# Reshaping a minibinder for GldH

The target was the gliding motility-associated lipoprotein GldH from Porphyromonas.

Target sequence: MLILLVSACIRPRVYSEYRTITPEGWGMSDELFYSFYVTDTTKTYTITASLRYSPEFELKTLPIGIVYEDPHRHFDVKTVMWSLEAPDKLMAQTGYNIFQTAYTIDEARKFPTSGLYTISLRHLSQDTLLVGVVEMGLIVDFSENKRGD

Starting binder sequence: MSEKEKIKKLKKELRKLKRELANDDDDDDDDKYRLEMDPDGFSDEALIEFLERVIERVKKRIKEKKEQQ

Here is the predicted structure of the unmutated complex.
């Protein structure tokens, strides 16, 4: 069976990677690292976190610590409270229930230097091991002109 | 020292280290080193650990930069 993944489906133009979380959970000391190249410094970028989780995941708000490191080792630090009140659920394959929701970390981030950037994510919840997180993804794409066109 | 006082100290230290790593004495753009950290809703212990890990990482980069010179 040939599965046609139409390239016109919403695919990030810059970067999209997921990190698999061990079955024991996402540890309080576990940083997830994502590295990507920026070549066009004249554009703004949308940075999106994408959480894939199982029914064991019970938080309604996921606190996240975010660190940006640019090619010249400048650091930028951000914290967000990710509300999961209205998650979009994905169809799960038979026998598996995996849900996905996304959060826009930055809608129009500027990267003034071309080169390799690194973003890291940590959870800042009270849990030593945050259960039910299956994958955490980071998506970097060019900012769309506001679709209020 | 209370945890909130420790958080304030760690944030100040991180801003100082970020400036040192960037080798930037220019005060024209103080927003460069601003931390977008709203403490509301976060546990103090989580913020302390987060800040300490970031500080360790920035210090490592400072050391690497000095060794490359």
């Amino acid at each position: 069976m040939l599965i046609l993944l139409v390239s016109a489906c919403i695919r990030p133009r810059v970067y999209s990677e997921y990190r698999t979380i061990t079955p024991e959970g996402w540890g309080m000391s576990d940083e997830l690292f994502y590295s990507f190249y920026v070549t066009d410094t004249t554009k703004t970028y949308t940075i999106t976190a994408s959480l894939r989780y199982s029914p064991e995941f019970e938080l309604k708000t996921l606190p996240i610590g975010i660190v940006y490191e640019d090619p010249h080792r400048h650091f930028d630090v951000k914290t967000v409270m990710w509300s999961l009140e209205a998650p979009d659920k994905l169809m799960a394959q038979t026998g598996y229930n995996i849900f996905q929701t996304a959060y826009t970390i930055d809608e129009a981030r500027k990267f003034p230097t071309s080169g390799l950037y690194t973003i890291s994510l940590r959870h800042l919840s009270q849990d030593t091991l945050l259960v039910g997180v299956v994958e955490m993804g980071l998506i970097v794409d060019f900012s769309e002109n506001k679709r209020g066109d | 020292m209370s945890e909130k006082e420790k958080i304030k100290k760690l944030k100040k230290e991180l801003r100082k280290l970020k400036r040192e790593l960037a080798n930037d004495d220019d005060d024209d753009d103080d927003d460069k080193y601003r931390l977008e950290m709203d403490p509301d809703g976060f546990s103090d212990e989580a913020l302390i650990e987060f800040l300490e890990r970031v500080i360790e990482r920035v210090k490592k980069r400072i050391k690497e930069k000095k060794e490359q010179q």

Structures and outcomes alike were computed rather than measured, with each effect judged by comparing predicted interfaces.

## Step 1

Serine in place of Arg53, in the binder's second helix, left predicted binding about unchanged. The arginine had rested against target Arg122, putting two positive charges close together, whereas serine formed a hydrogen bond with it. Relief from repulsion may have been offset by lost packing. The starting design remained the incumbent, the best so far and the base for the next swap.

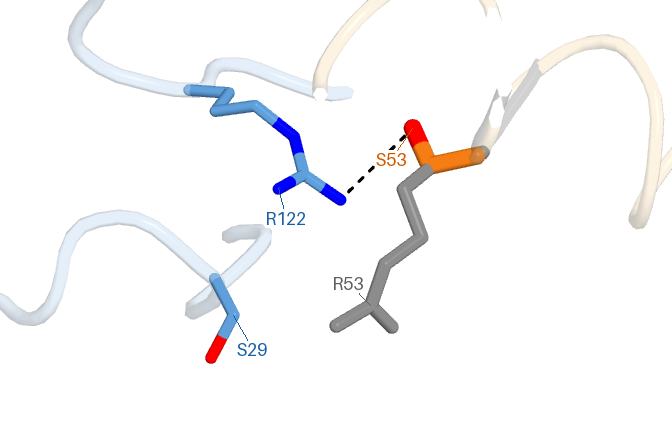
Serine (orange) in place of binder Arg53 (gray), with target Ser29 and Arg122 in blue. Only one of the repeated predictions is pictured each time, with dashes for its possible hydrogen bonds; the text goes by what most predictions agree on, which may be fewer bonds.

## Step 2

With tyrosine in place of Gln68, near the binder's C-terminus, binding was expected to be comparable. Neither side chain kept a steady hold on the target, so the aromatic ring apparently had nothing to contribute. The swap was dropped.

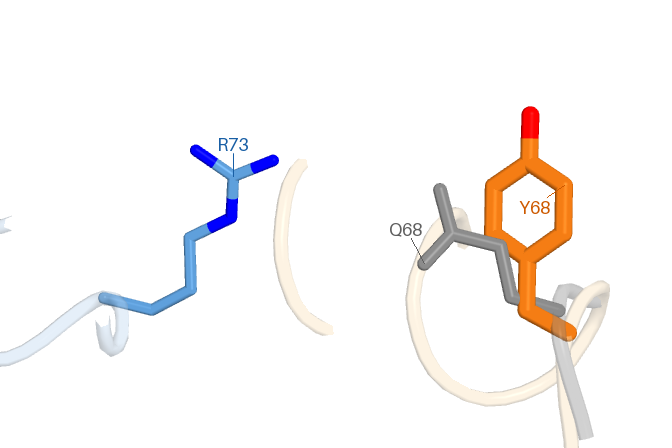
Tyrosine in place of binder Gln68, with target Arg73.

## Step 3

The binder was modified with valine in place of Phe50, in its second helix, and its predicted affinity fell sharply. The ring had lain across target Gly65, Val67, Val77, Thr79, Arg122 and Leu124. The variant could not be placed reliably and was discarded. Valine is also hydrophobic, but was probably too short to cover this broad patch, where glycine leaves room for a large neighbor.

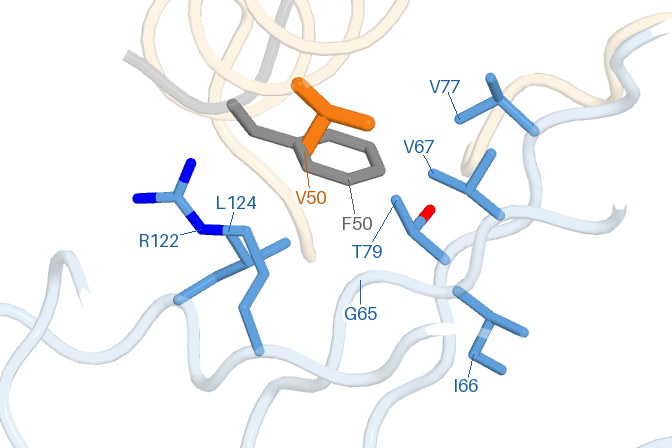
Valine in place of binder Phe50, with target Gly65, Val67, Val77, Thr79, Arg122 and Leu124.

## Step 4

Tryptophan in place of Glu36, glutamine in place of Phe50, leucine in place of Arg57 and phenylalanine in place of Arg61 were evaluated together, and the prediction for binding was strongly unfavorable. Glu36, on the binder's strand, had made a salt bridge with target Lys78, and both second-helix arginines had paired with target Glu69. No convincing complex emerged, and the incumbent stayed. Losing the binder's Phe50 ring might have been enough, but the swaps could not be separated.

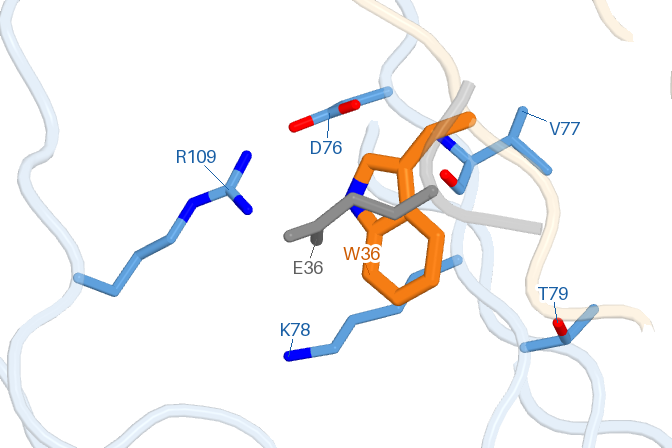
Tryptophan in place of binder Glu36, laid onto the earlier design's pose, with target Val77, Lys78 and Thr79.

## Step 5

Predicted affinity with alanine in place of Lys65 was essentially unchanged. The lysine, late in the binder's second helix, had no lasting target contact, and alanine only grazed target Arg73. The incumbent was retained.

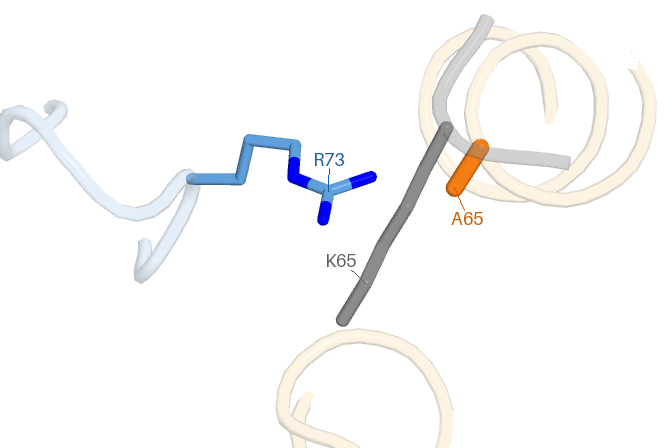
Alanine in place of binder Lys65, with target Arg73.

## Step 6

Alanine in place of Arg57, set against the incumbent, gave a tie in predicted binding. The binder's arginine had formed a salt bridge with target Glu69, hydrogen-bonded to target Ser120 and leaned on target Phe33 and Phe75. Alanine did none of this. However, binder Leu14 reached target Phe75 and binder Glu36 paired with target Arg109, which may have compensated. The swap was not kept, but it showed that a well-connected residue could be dispensable.

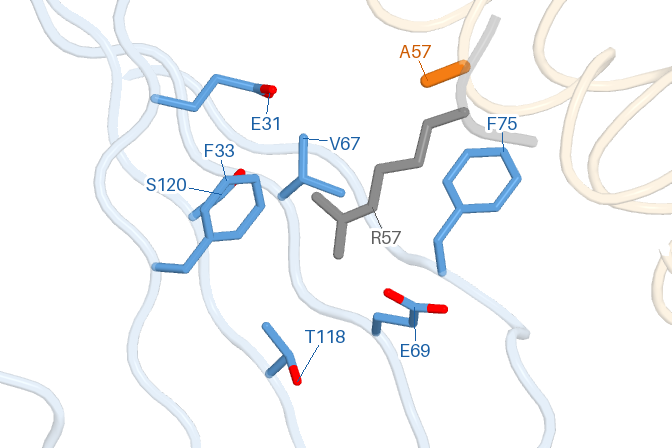
Alanine in place of binder Arg57, with target Phe33, Glu69, Phe75 and Ser120.

## Step 7

Isoleucine in place of Lys18, serine in place of Leu35, threonine in place of Ser43 and tyrosine in place of Arg61 greatly weakened predicted binding. The isoleucine still touched target Phe75 but lacked lysine's hydrogen bond to its backbone. Threonine settled against target Gln126, and tyrosine traded the salt bridge with target Glu69 for a hydrogen bond.

On the binder's strand, serine lost leucine's contact with target Val77, and neighboring Glu36 lost its backbone hydrogen bonds to target Val77 and Thr79. Such bonds join strands edge to edge, so their loss was a plausible cause, though no single swap could be blamed. All were dropped.

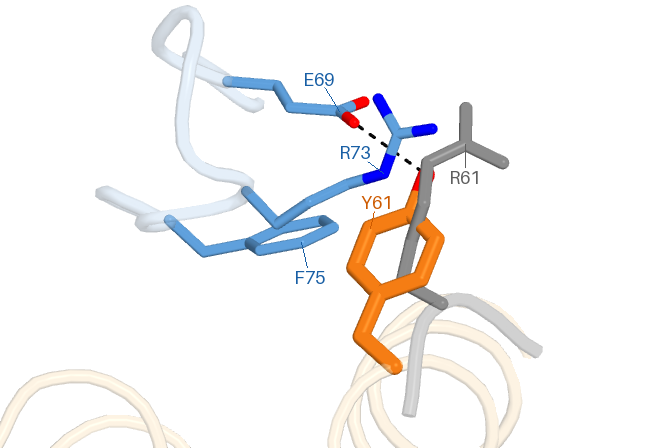
Tyrosine in place of binder Arg61, with target Glu69, Arg73 and Phe75.

## Step 8

With valine in place of Phe42, in the loop before the binder's second helix, binding was expected to be similar. The ring had spanned target Pro63, Thr79, Val80, Met81 and Leu124, of which valine reached only Pro63. New contacts nearby may have made up the difference: binder Ser43 gained a backbone hydrogen bond with target Leu124, and binder Glu45 met target Met28. The incumbent kept its phenylalanine.

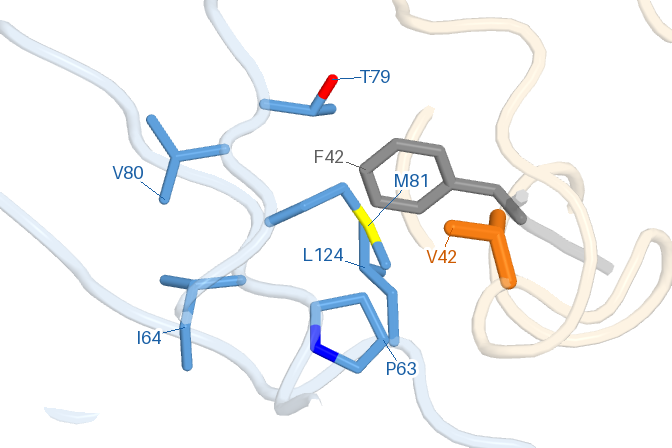
Valine in place of binder Phe42, with target Pro63, Thr79, Val80, Met81 and Leu124.

## Step 9

The binder received methionine in place of Leu21, in its first helix, and its predicted affinity rose. Leucine had touched target Arg73 and Phe75, while methionine lay against target Arg73 and His74. Binder Leu14 now met target Phe75, although some contacts disappeared, including the hydrogen bond from binder Lys18. The longer, more flexible side chain may have let the helix settle more comfortably. This variant became the incumbent.

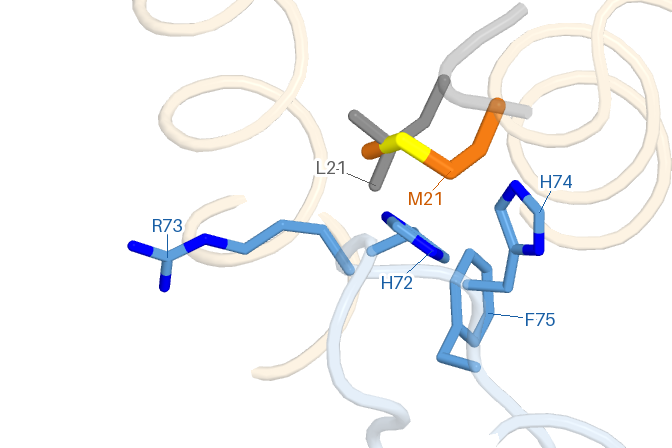
Methionine in place of binder Leu21, with target Arg73, His74 and Phe75.

## Step 10

Threonine in place of both Glu36 and Asp38, phenylalanine in place of Leu47 and glutamine in place of Arg53 were assessed together, and the computed effect on binding was strongly unfavorable. Binder Glu36 had provided backbone pairing with target Val77 and Thr79, plus salt bridges to target Lys78 and Arg109. Its replacement only hydrogen-bonded to the backbone of target Val77.

Binder Thr38 preserved the bond to target Thr79, the new phenylalanine merely brushed the target, and glutamine hydrogen-bonded to target Arg122. Position 36 was thus the leading suspect, though never tested alone. The incumbent stood.

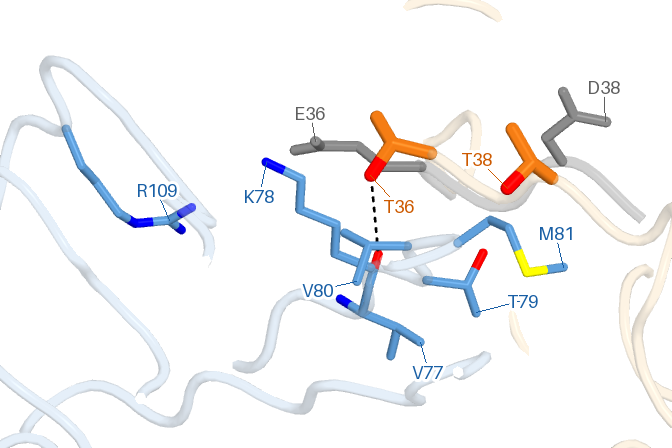
Threonine in place of binder Glu36 and Asp38, with target Val77, Lys78, Thr79 and Arg109.

## Step 11

Modelled affinity with aspartate in place of Glu49, in the binder's second helix, was about the same. In the incumbent, glutamate only skimmed target Met28, Ser29 and Arg122. The shorter aspartate made a salt bridge with that arginine, but pairing charges costs them some hydration, which may have cancelled the gain. Glutamate stayed.

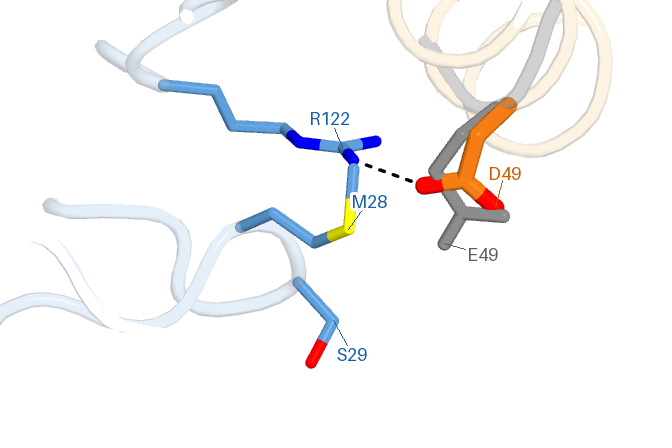
Aspartate in place of binder Glu49, with target Met28, Ser29 and Arg122.

## Step 12

Leucine in place of Lys18, in the binder's first helix, drew level with the incumbent in predicted binding. It kept the contact with target Phe75 but gave up a salt bridge to target Asp76. Meanwhile, target Val77 gained packing from binder Leu14 and Leu35 and a backbone hydrogen bond with binder Arg34. Gains and losses seemed to balance, and the swap was set aside.

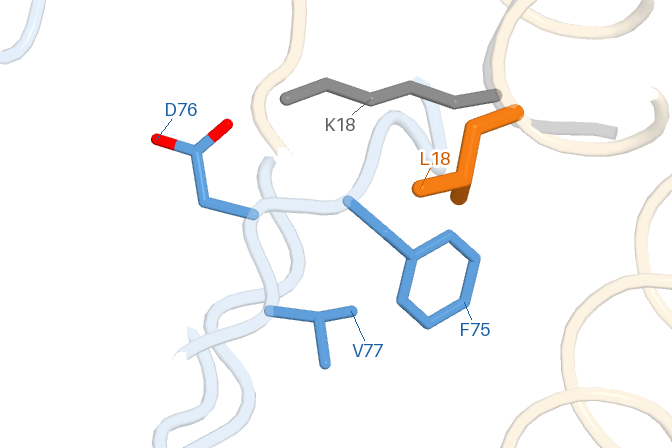
Leucine in place of binder Lys18, with target Phe75, Asp76 and Val77.

## Step 13

Isoleucine in place of both Lys18 and Leu35, leucine in place of Phe42 and aspartate in place of Leu47 severely weakened predicted binding. With no dependable placement for the variant, contacts could not explain why. Binder Leu47 had hardly reached target Leu124, so it may have served mainly to support the binder's own fold, a role poorly suited to a charged residue. None of the swaps was kept.

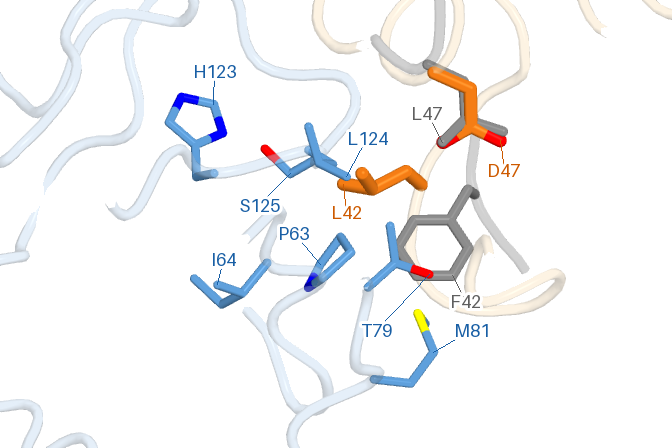
Leucine in place of binder Phe42 and aspartate in place of binder Leu47, laid onto the earlier design's pose, with target Pro63, Thr79, Met81 and Leu124.

## Step 14

With valine in place of Phe50, now in the binder carrying Met21, binding was expected to be far poorer. The ring had still covered target Gly65, Val67, Val77, Arg122 and Leu124, and again no trustworthy complex was predicted without it. The gain in the first helix evidently could not offset this loss, and the incumbent remained.

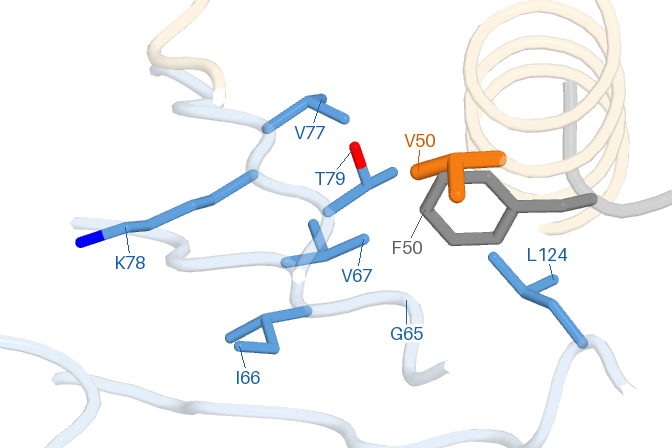
Valine in place of binder Phe50, with target Gly65, Val67, Val77 and Leu124.

## Step 15

The binder was given arginine in place of both Leu14 and Met37, proline in place of Asp38 and tryptophan in place of Phe42, and its predicted affinity dropped steeply. The leucine had touched target Phe75, the methionine target Val77 and Thr79, and the aspartate had a backbone hydrogen bond to target Thr79. The variant's position was too uncertain to interpret. Charges on largely nonpolar surfaces, proline's missing amide hydrogen and tryptophan's bulk were all possible causes. The set was rejected.

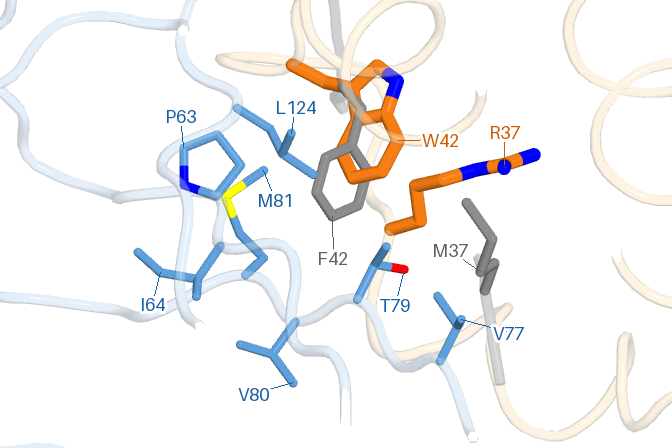
Tryptophan in place of binder Phe42 and arginine in place of binder Met37, laid onto the earlier design's pose, with target Pro63, Val77, Thr79 and Met81.

## Step 16

Phenylalanine in place of Arg57 was evaluated, and the prediction for binding was unfavorable. In this incumbent, the arginine paired with target Glu31, touched target Phe33 and hydrogen-bonded to target Ser120. The ring instead pressed against target Glu69. Since alanine had been tolerated in the starting design, the trouble was perhaps less the missing arginine than a bulky nonpolar group beside a carboxylate. Arginine was retained.

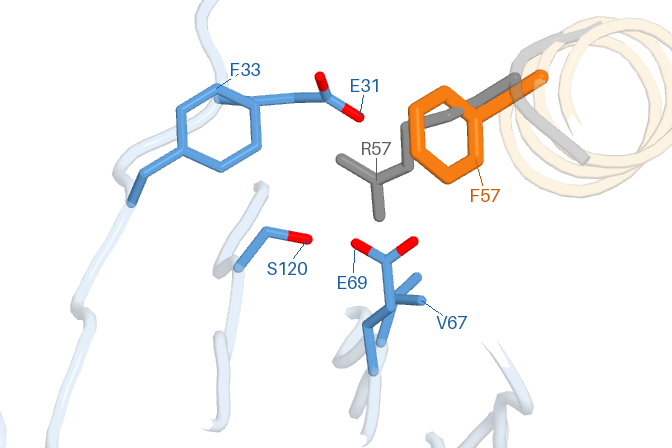
Phenylalanine in place of binder Arg57, with target Glu31, Phe33, Glu69 and Ser120.

## Step 17

With methionine in place of Lys18, lysine in place of Arg34, valine in place of Met37 and glutamate in place of Gln68, predicted affinity improved. Binder Met18 surrendered the salt bridge to target Asp76 but spanned target Phe75 and Val77. On the binder's strand, where Arg34 had made no stable contact, Lys34 engaged target Asp76 and paired backbones with target Val77. Binder Val37 kept only the contact with target Thr79, while Glu68, at a previously idle binder position, formed a salt bridge with target Arg73.

Longer strand pairing and the new charge pair may have helped, although similar pairing had brought no net gain in step 12. No swap could be credited alone, and all four entered the new incumbent.

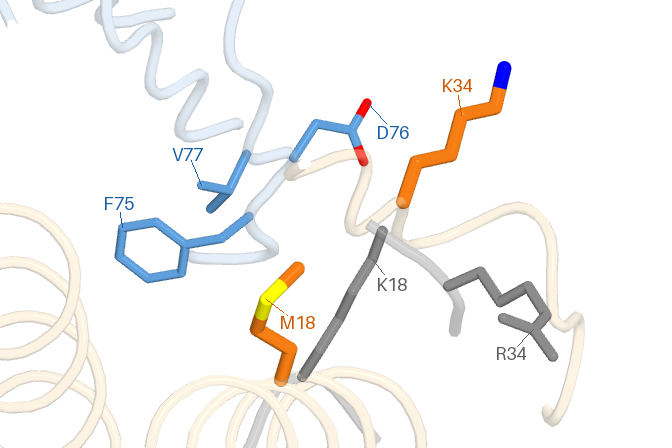
Methionine in place of binder Lys18 and lysine in place of binder Arg34, with target Phe75, Asp76 and Val77.

## What GldH wanted from a binder

The best design combined Met21 with Met18, Lys34, Val37 and Glu68. It had a confidently modelled interface and was predicted to bind far better than the start.

Final sequence: MSEKEKIKKLKKELRKLMREMANDDDDDDDDKYKLEVDPDGFSDEALIEFLERVIERVKKRIKEKKEEQ

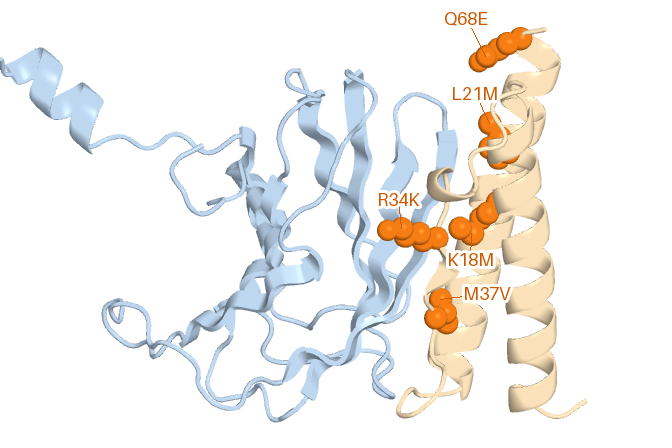
The final complex, with the target pale blue, the binder pale orange and side chains that differ from the start as orange spheres.

The predictions most clearly favored a large aromatic side chain at binder position 50, over the target patch around Gly65, Val67 and Leu124. They also favored a binder strand paired with target Val77 and Thr79, with glutamate at position 36 beside target Lys78, although that evidence came from combined swaps.

Around this core, the favored binder set hydrophobic residues at positions 14, 18, 35 and 37 along target Phe75, Val77 and Thr79, and a flexible methionine at 21 against target Arg73. Complementary charges completed it: binder Glu49, Arg61 and Glu68 faced target Arg122, Glu69 and Arg73, respectively. Binder positions 42, 53, 57 and 65 each tolerated a smaller side chain.

The predictions argued against shrinking binder Phe50 or putting a bulky nonpolar ring at 57. Less directly, they disfavored combinations that loosened the strand pairing or put charges at the binder's hydrophobic positions 14, 37 and 47.